# Fitting a helical minibinder to a DUF2255 family protein

This site on a DUF2255 family protein from Microbacteriaceae mixes two kinds of chemistry. Tryptophans, methionines and a proline offer nonpolar surface, while the loops carry several arginines and a glutamate. A binder has to cover the nonpolar groups while leaving the charged ones either a partner or access to water.

Target sequence: MTEHASVEHWTPEDLRHLDGALELEIAAPRDDCGRGRWTPIWVVVVDDDVFVRTWRRRDTGWYGRSLHAERAWIRVAGRSVDVTVAFVGDGGADAVDAAYQTKYGAMAARSMVTAEAAASTLRLSRAST

Starting minibinder, 80 residues: GELRLSDEEKEEIFRLADEILRELAGMRGAARKIRAIVLAAGPSPDANRAIELADYMLFALYGAEDDVNDLYEIVLQAND

The two are predicted to dock like this:
Amino acid sequence: MTEHASVEHWTPEDLRHLDGALELEIAAPRDDCGRGRWTPIWVVVVDDDVFVRTWRRRDTGWYGRSLHAERAWIRVAGRSVDVTVAFVGDGGADAVDAAYQTKYGAMAARSMVTAEAAASTLRLSRAST
Amino acid sequence: GELRLSDEEKEEIFRLADEILRELAGMRGAARKIRAIVLAAGPSPDANRAIELADYMLFALYGAEDDVNDLYEIVLQAND
């Protein structure tokens, strides 16, 4: 039997909070099974999906650790949610680029819509507990 | 890894990292307040530029926080 992480759809309320928040906090699991430290990042919603990117290093930090674990915790509006982390890369990048530009403005989003940042795109999904 | 630190060295680094994180949180708060004040003043070319600069400051501060947290994890894993 092949095991894989359960994925649940975001509720409309979740999507409103994620879309409305200026920043999201993310924490990856540590090797000792504890929650890592919260790191603020930007987040965008496209349709019913939630995407994040980095403009910095990809092999460590919040990005590298969360992608390696394929899981993380996120926190928005004082509420924590377990998520799965899936690598997407630059497939569908135009829609995600537009979401960053709409939410944060074209100038501020420039570092998030480079080819390199687009290639880092991750999708976050709710994980079952 | 191969990094070796005594317990005393680890504790000092954690103390300093926690101080840096507190300072970064204060700076993010200040930048957000600046952004909010400018936004409330209404749109203009100067307001747009000021919001852009506030967002660049926030962007840099997010990066610094990621770096401090990554450093913290490296030090947690260090051997004596």
């Amino acid at each position: 039997m092949t095991e894989h992480a359960s994925v649940e759809h975001w509720t409309p309320e979740d999507l409103r909070h994620l879309d409305g928040a200026l920043e999201l906090e993310i924490a990856a699991p540590r090797d000792d099974c504890g929650r890592g430290r919260w790191t603020p990042i930007w987040v965008v919603v496209v349709d019913d999906d939630v995407f994040v990117r980095t403009w910095r290093r990809r092999d460590t930090g919040w990005y590298g650790r969360s992608l390696h674990a394929e899981r993380a915790w996120i926190r928005v509006a004082g509420r924590s949610v377990d998520v799965t982390v899936a690598f997407v890369g630059d497939g569908g990048a135009d829609a995600v680029d537009a979401a960053y530009q709409t939410k944060y403005g074209a100038m501020a989003a420039r570092s998030m819509v480079t080819a390199e940042a687009a290639a880092s795109t991750l999708r976050l999904s709710r994980a079952s507990t | 890894g191969e990094l070796r630190l005594s317990d005393e060295e680890k504790e000092e680094i954690f103390r300093l990292a926690d101080e840096i994180l507190r300072e970064l949180a204060g700076m993010r708060g200040a930048a957000r307040k600046i952004r909010a004040i400018v936004l409330a003043a209404g749109p203009s070319p100067d307001a747009n530029r000021a919001i852009e600069l506030a967002d660049y400051m926030l962007f840099a501060l997010y990066g610094a926080e990621d770096d401090v947290n990554d450093l913290y994890e490296i030090v947690l894993q260090a051997n004596d």

The binder's second helix supplies most of the interface, with help from D18, R28 and R32 on the first. Each mutant is compared with the baseline, meaning the best design so far. All structures and changes in binding described here are computed predictions, not measurements.

Mutant 1. With Y56->D/D67->K, computed binding goes down. On binder helix 2, Y56 only grazes target R110, whereas D67 forms salt bridges with target R56 and R57. Lysine would put a positive charge beside both arginines, a plausible cost. However, the mutant has no reliable modelled pose, and this pair does not separate the two edits.

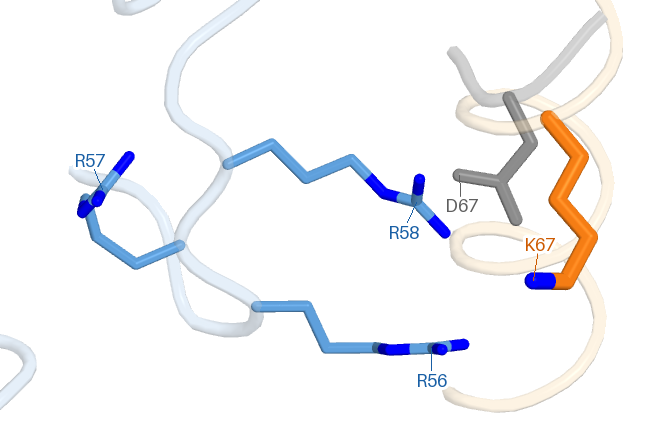
Binder edit D67->K beside target R56, R57 and R58, with the old side chain gray, the new one orange and target residues blue. Only one of the repeated predictions is pictured each time, with dashes for its possible hydrogen bonds; the text follows the consensus of the predictions, so the two can differ.

Mutant 2. E52->D/D67->L is predicted to be deleterious. Binder E52, also on helix 2, rests against target M107, and aspartate has one methylene less to offer. Leucine at 67 cannot form the salt bridges to target R56 and R57. Either loss could matter, but the mutant's placement is too uncertain to show new contacts.

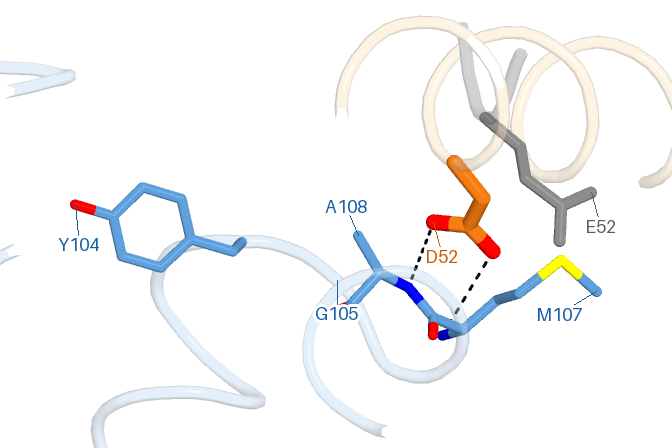
Binder edit E52->D with target Y104, G105, M107 and A108.

Mutant 3. K33->E/D67->K is predicted to be neutral, so the baseline stays. Binder position 33, on helix 1, makes no lasting target contact with either side chain. K67 gives up the salt bridges and lies against target R56 despite their like charges. Binder D66, N69 and D70 each lose a hydrogen bond, while R35 gains contact with target L22. These contacts do not readily explain the unchanged outcome.

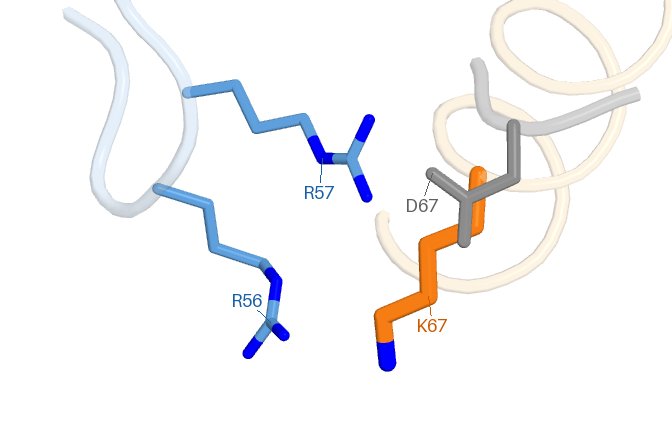
Binder edit D67->K next to target R56 and R57.

Mutant 4. D67->K alone gives a poorer predicted binder. No dependable pose emerges, but the likely cause is the exchange of attraction to target R56 and R57 for repulsion. By comparison, K33->E appears to offset this cost in mutant 3, perhaps by making the binder more negative overall as it faces an arginine-rich site.

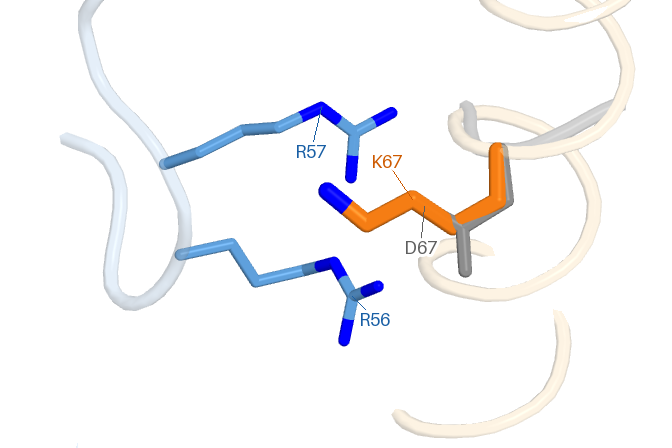
Binder edit D67->K, laid onto the baseline's pose, with target R56 and R57.

Mutant 5. R32->W is predicted to be beneficial. On binder helix 1, the arginine touches only target E23, forming a salt bridge. Tryptophan keeps that contact through a hydrogen bond and also packs against target L22, W42 and Y104. Its indole offers both a broad nonpolar face and an NH donor, which seems to outweigh the hydrogen bonds that binder D66, N69 and D70 lose to the target backbone. This mutant becomes the baseline.

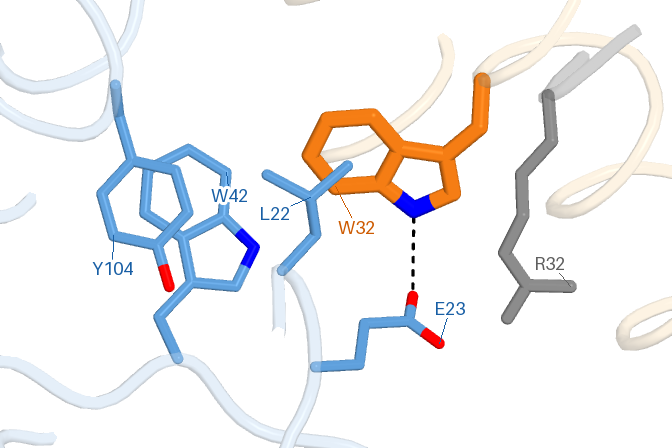
Binder edit R32->W among target L22, E23, W42 and Y104.

Mutant 6. The F59->N mutant is predicted to bind more weakly. Binder F59 projects from helix 2 against target W42, W55 and S111. Asparagine still reaches W55 and hydrogen bonds to S111, but loses W42. Elsewhere, binder W32 loses its hydrogen bond to target E23, and binder D70 regains one to the backbone of target G61. A small amide is probably poor compensation for a ring beside two tryptophans.

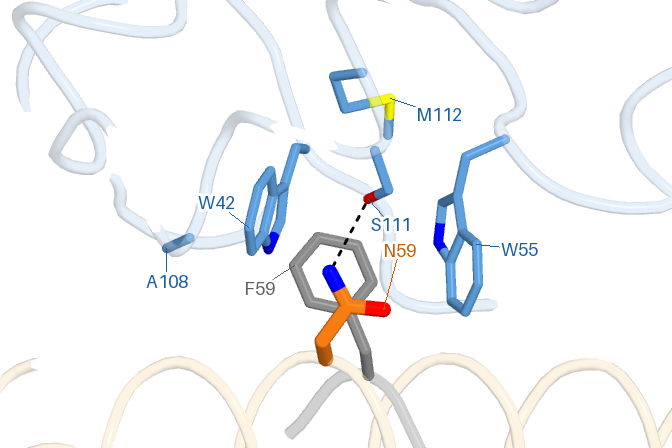
Binder edit F59->N with target W42, W55, A108, S111 and M112.

Mutant 7. D70->T is predicted to be harmless, with no gain to carry forward. On binder helix 2, aspartate forms a salt bridge with target R57 and a hydrogen bond to T60, while threonine merely brushes target G61. Nearby gains may balance the loss: binder N69 hydrogen bonds to the backbone of target W38, and binder E73 and L76 settle against target R30.

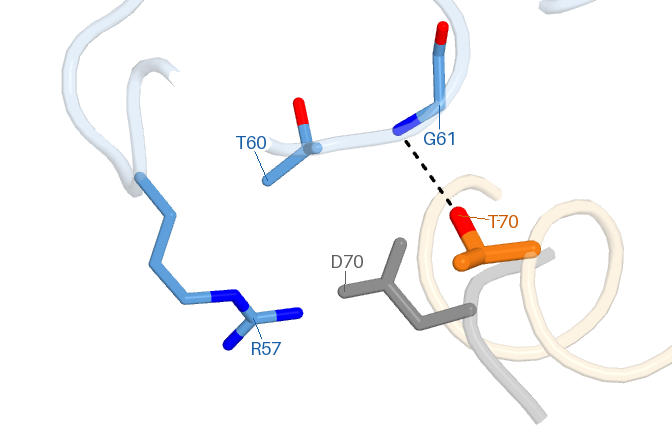
Binder edit D70->T near target R57, T60 and G61.

Mutant 8. After R28->H, computed binding goes down sharply. In the baseline, binder R28 reaches from helix 1 to form a salt bridge with target E23 and lie against P40. Histidine is shorter and mostly uncharged at neutral pH, so it probably struggles with both roles. The mutant cannot be placed with enough confidence to check this.

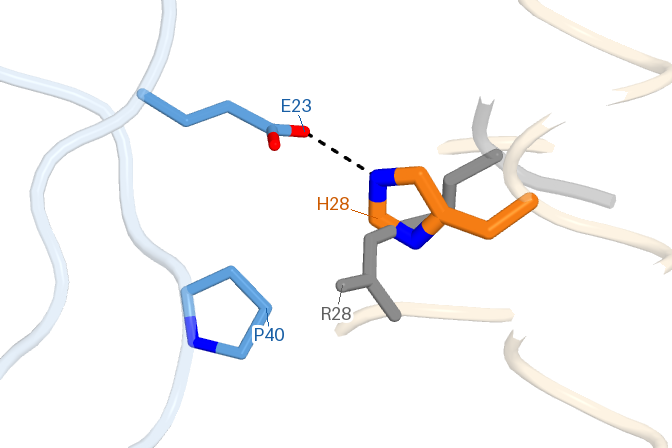
Binder edit R28->H with target E23 and P40.

Mutant 9. Y62->P/D66->K is predicted to be very harmful. Binder Y62 hydrogen bonds to target E23 and W42 and packs against both, as well as P40. Proline removes the ring and hydroxyl of tyrosine and is likely to distort helix 2. Binder D66 makes only light contacts here, but lysine would bring positive charge near target R56 and R57. No trustworthy pose results, and the blame cannot be divided.

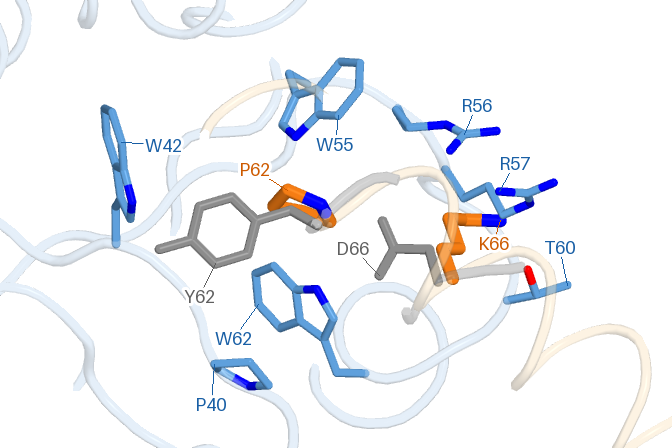
Binder edits Y62->P/D66->K, laid onto the baseline's pose, with target P40, W42, W55, R56, R57, T60 and W62.

Mutant 10. W32->V makes a poorer predicted binder. Valine only skims target L22 and E23, losing the tryptophan's hydrogen bond and its reach to target W42 and Y104. New packing by binder R35, Y62 and D66 does not make up the difference. Nonpolar character alone appears insufficient at this position.

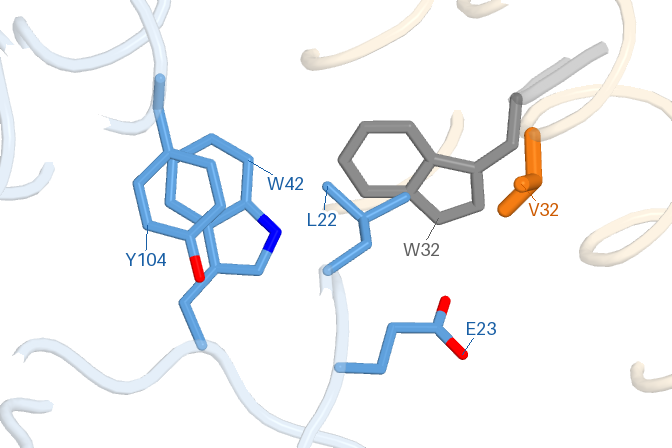
Binder edit W32->V with target L22, E23, W42 and Y104.

Mutant 11. For W32->F/G63->Y, computed binding goes down. Phenylalanine keeps the packing against target L22 and E23, but misses W42 and Y104 and has no side-chain donor. On binder helix 2, Y63 leans on target R56, replacing a hydrogen bond from the glycine backbone. Added contacts from binder D55 and Y62 do not compensate. The result fits a preference for indole at 32, although G63->Y may contribute.

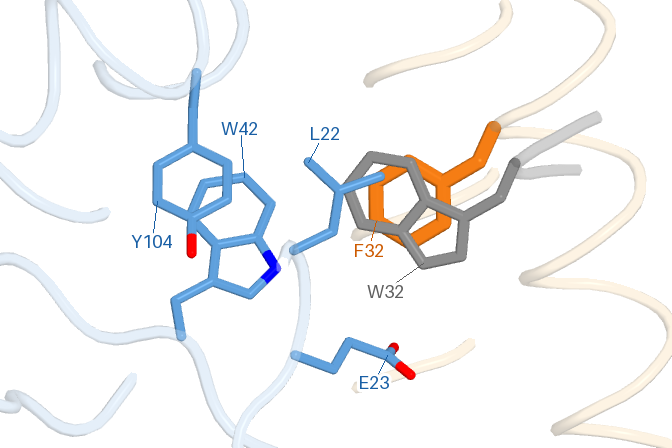
Binder edit W32->F with target L22, E23, W42 and Y104.

Mutant 12. E65->V is predicted to be helpful. Both side chains sit on binder helix 2 against target P40, so the contacts alone do not explain the gain. One possibility is that valine covers the nonpolar proline ring without the cost of partly stripping water from a carboxylate. The baseline now carries R32->W/E65->V.

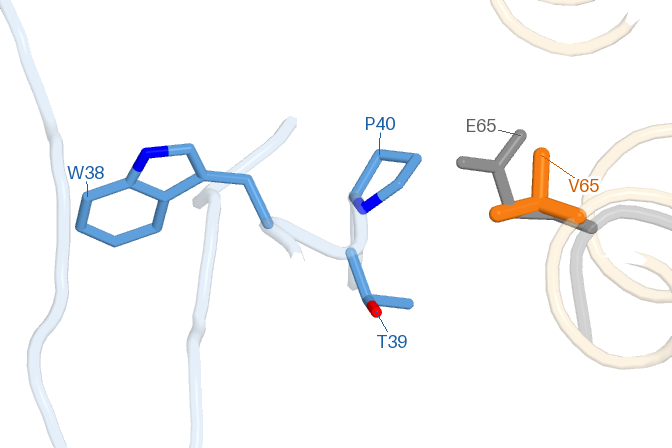
Binder edit E65->V beside target W38, T39 and P40.

Mutant 13. Y56->D leaves computed binding about the same and is not kept. Binder Y56 has no persistent contact in this baseline, while aspartate forms a salt bridge with target R110. Binder W32, R35 and L58 also pick up target M107, and binder D55 loses target A108. Exposed salt bridges often gain little over contact with water, which may apply here. The result also points toward D67->K as the liability in mutant 1, though the baselines differ.

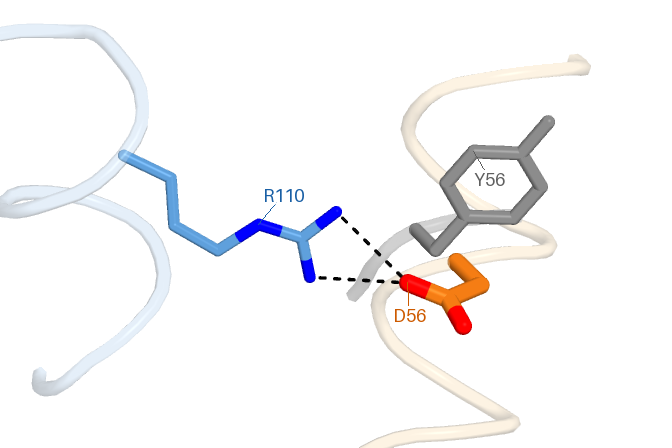
Binder edit Y56->D with target R110.

Mutant 14. The R28->K/E52->L mutant is predicted to bind much more weakly. Lysine preserves the salt bridge to target E23 but loses arginine's packing against P40. Leucine at 52 has only glancing contact with target M107 and R110, where glutamate rests on M107. Binder W32 also loses its hydrogen bond to target E23. Charge alone may not suffice at 28, but neither edit is tested separately.

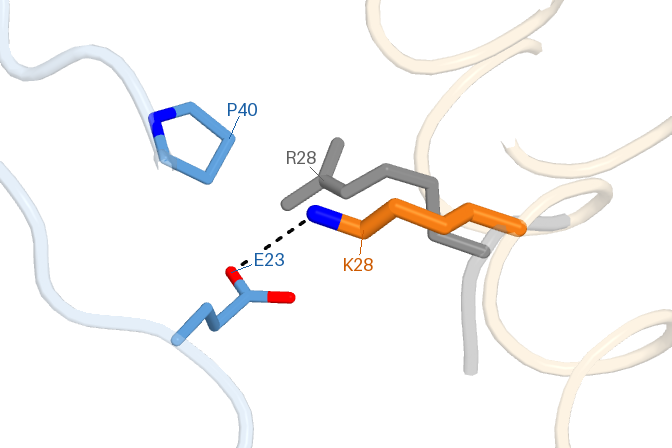
Binder edit R28->K with target E23 and P40.

Mutant 15. E52->V/D66->L is predicted to be deleterious. Valine at 52 maintains contact with target M107. In this baseline, binder D66 has a salt bridge to target R56 and a hydrogen bond from its backbone to target R57, and leucine trades these for packing against target W55 and R56. Losing an acid beside the arginines is a reasonable explanation, though E52->V could share the cost.

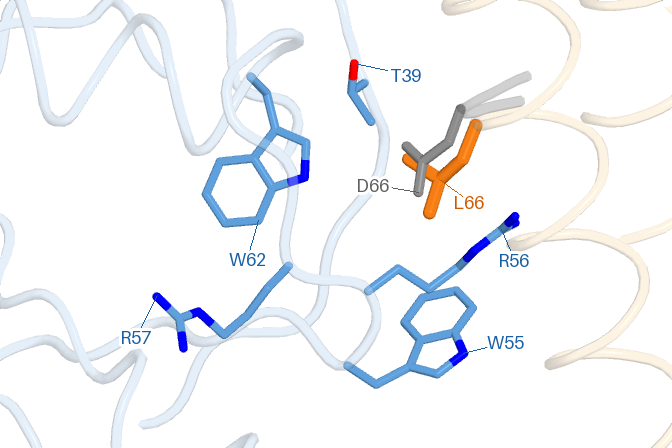
Binder edit D66->L among target T39, W55, R56, R57 and W62.

Mutant 16. With D55->S/Q77->R, both on binder helix 2, computed binding goes up. Serine retains aspartate's contact with target A108 and adds a hydrogen bond to its backbone. R77 just reaches target D31, where glutamine has no stable contact. Binder I51 now meets target A108, and binder V65 and D66 meet target T39. A smaller, uncharged residue at 55 may let the helix sit closer, but the credit belongs to the pair, and both edits are kept.

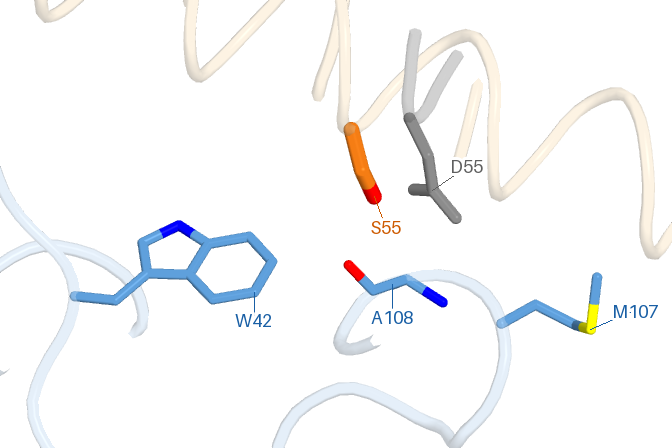
Binder edit D55->S with target W42, M107 and A108.

The best design overall is mutant 16, which carries R32->W/D55->S/E65->V/Q77->R. It is a far better predicted binder than the start, and its interface is modelled with confidence.

Final sequence: GELRLSDEEKEEIFRLADEILRELAGMRGAAWKIRAIVLAAGPSPDANRAIELASYMLFALYGAVDDVNDLYEIVLRAND

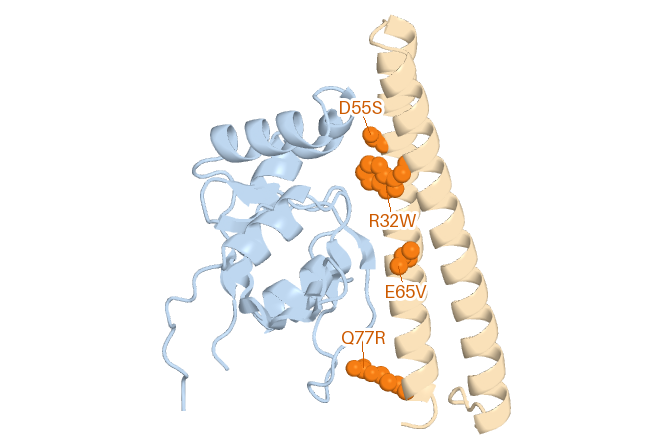
The whole final complex, with the target pale blue, the binder pale orange and side chains that differ from the start as orange spheres.

Against this target, the predictions favor a binder with an aromatic core gathered around target W42. Tryptophan at binder position 32 spans target L22, W42 and Y104 while hydrogen bonding to E23. Phenylalanine at 59 covers target W42, W55, S111 and M112. Tyrosine at 62 and arginine at 28 each combine a polar bond to target E23 with packing against P40. Around this core, the predictions favor a compact nonpolar residue at 65 and serine at 55, the latter tested only with arginine at 77.

Toward the target's arginines, the predictions favor acidic side chains, most clearly at binder position 67 and probably at 66. Binder D18, N69, Y72 and E73 extend the interface to target R37 and R30 but remain untested. Not every salt bridge counts, since removing one at binder position 70 or adding one at 56 leaves computed binding about the same. The edits to avoid are those that shrink the rings at 32 or 59, replace the arginine at 28, or reverse the charge at 67 without compensation. Proline at 62 and lysine at 66, tested only together, are also strongly disfavored in the predictions.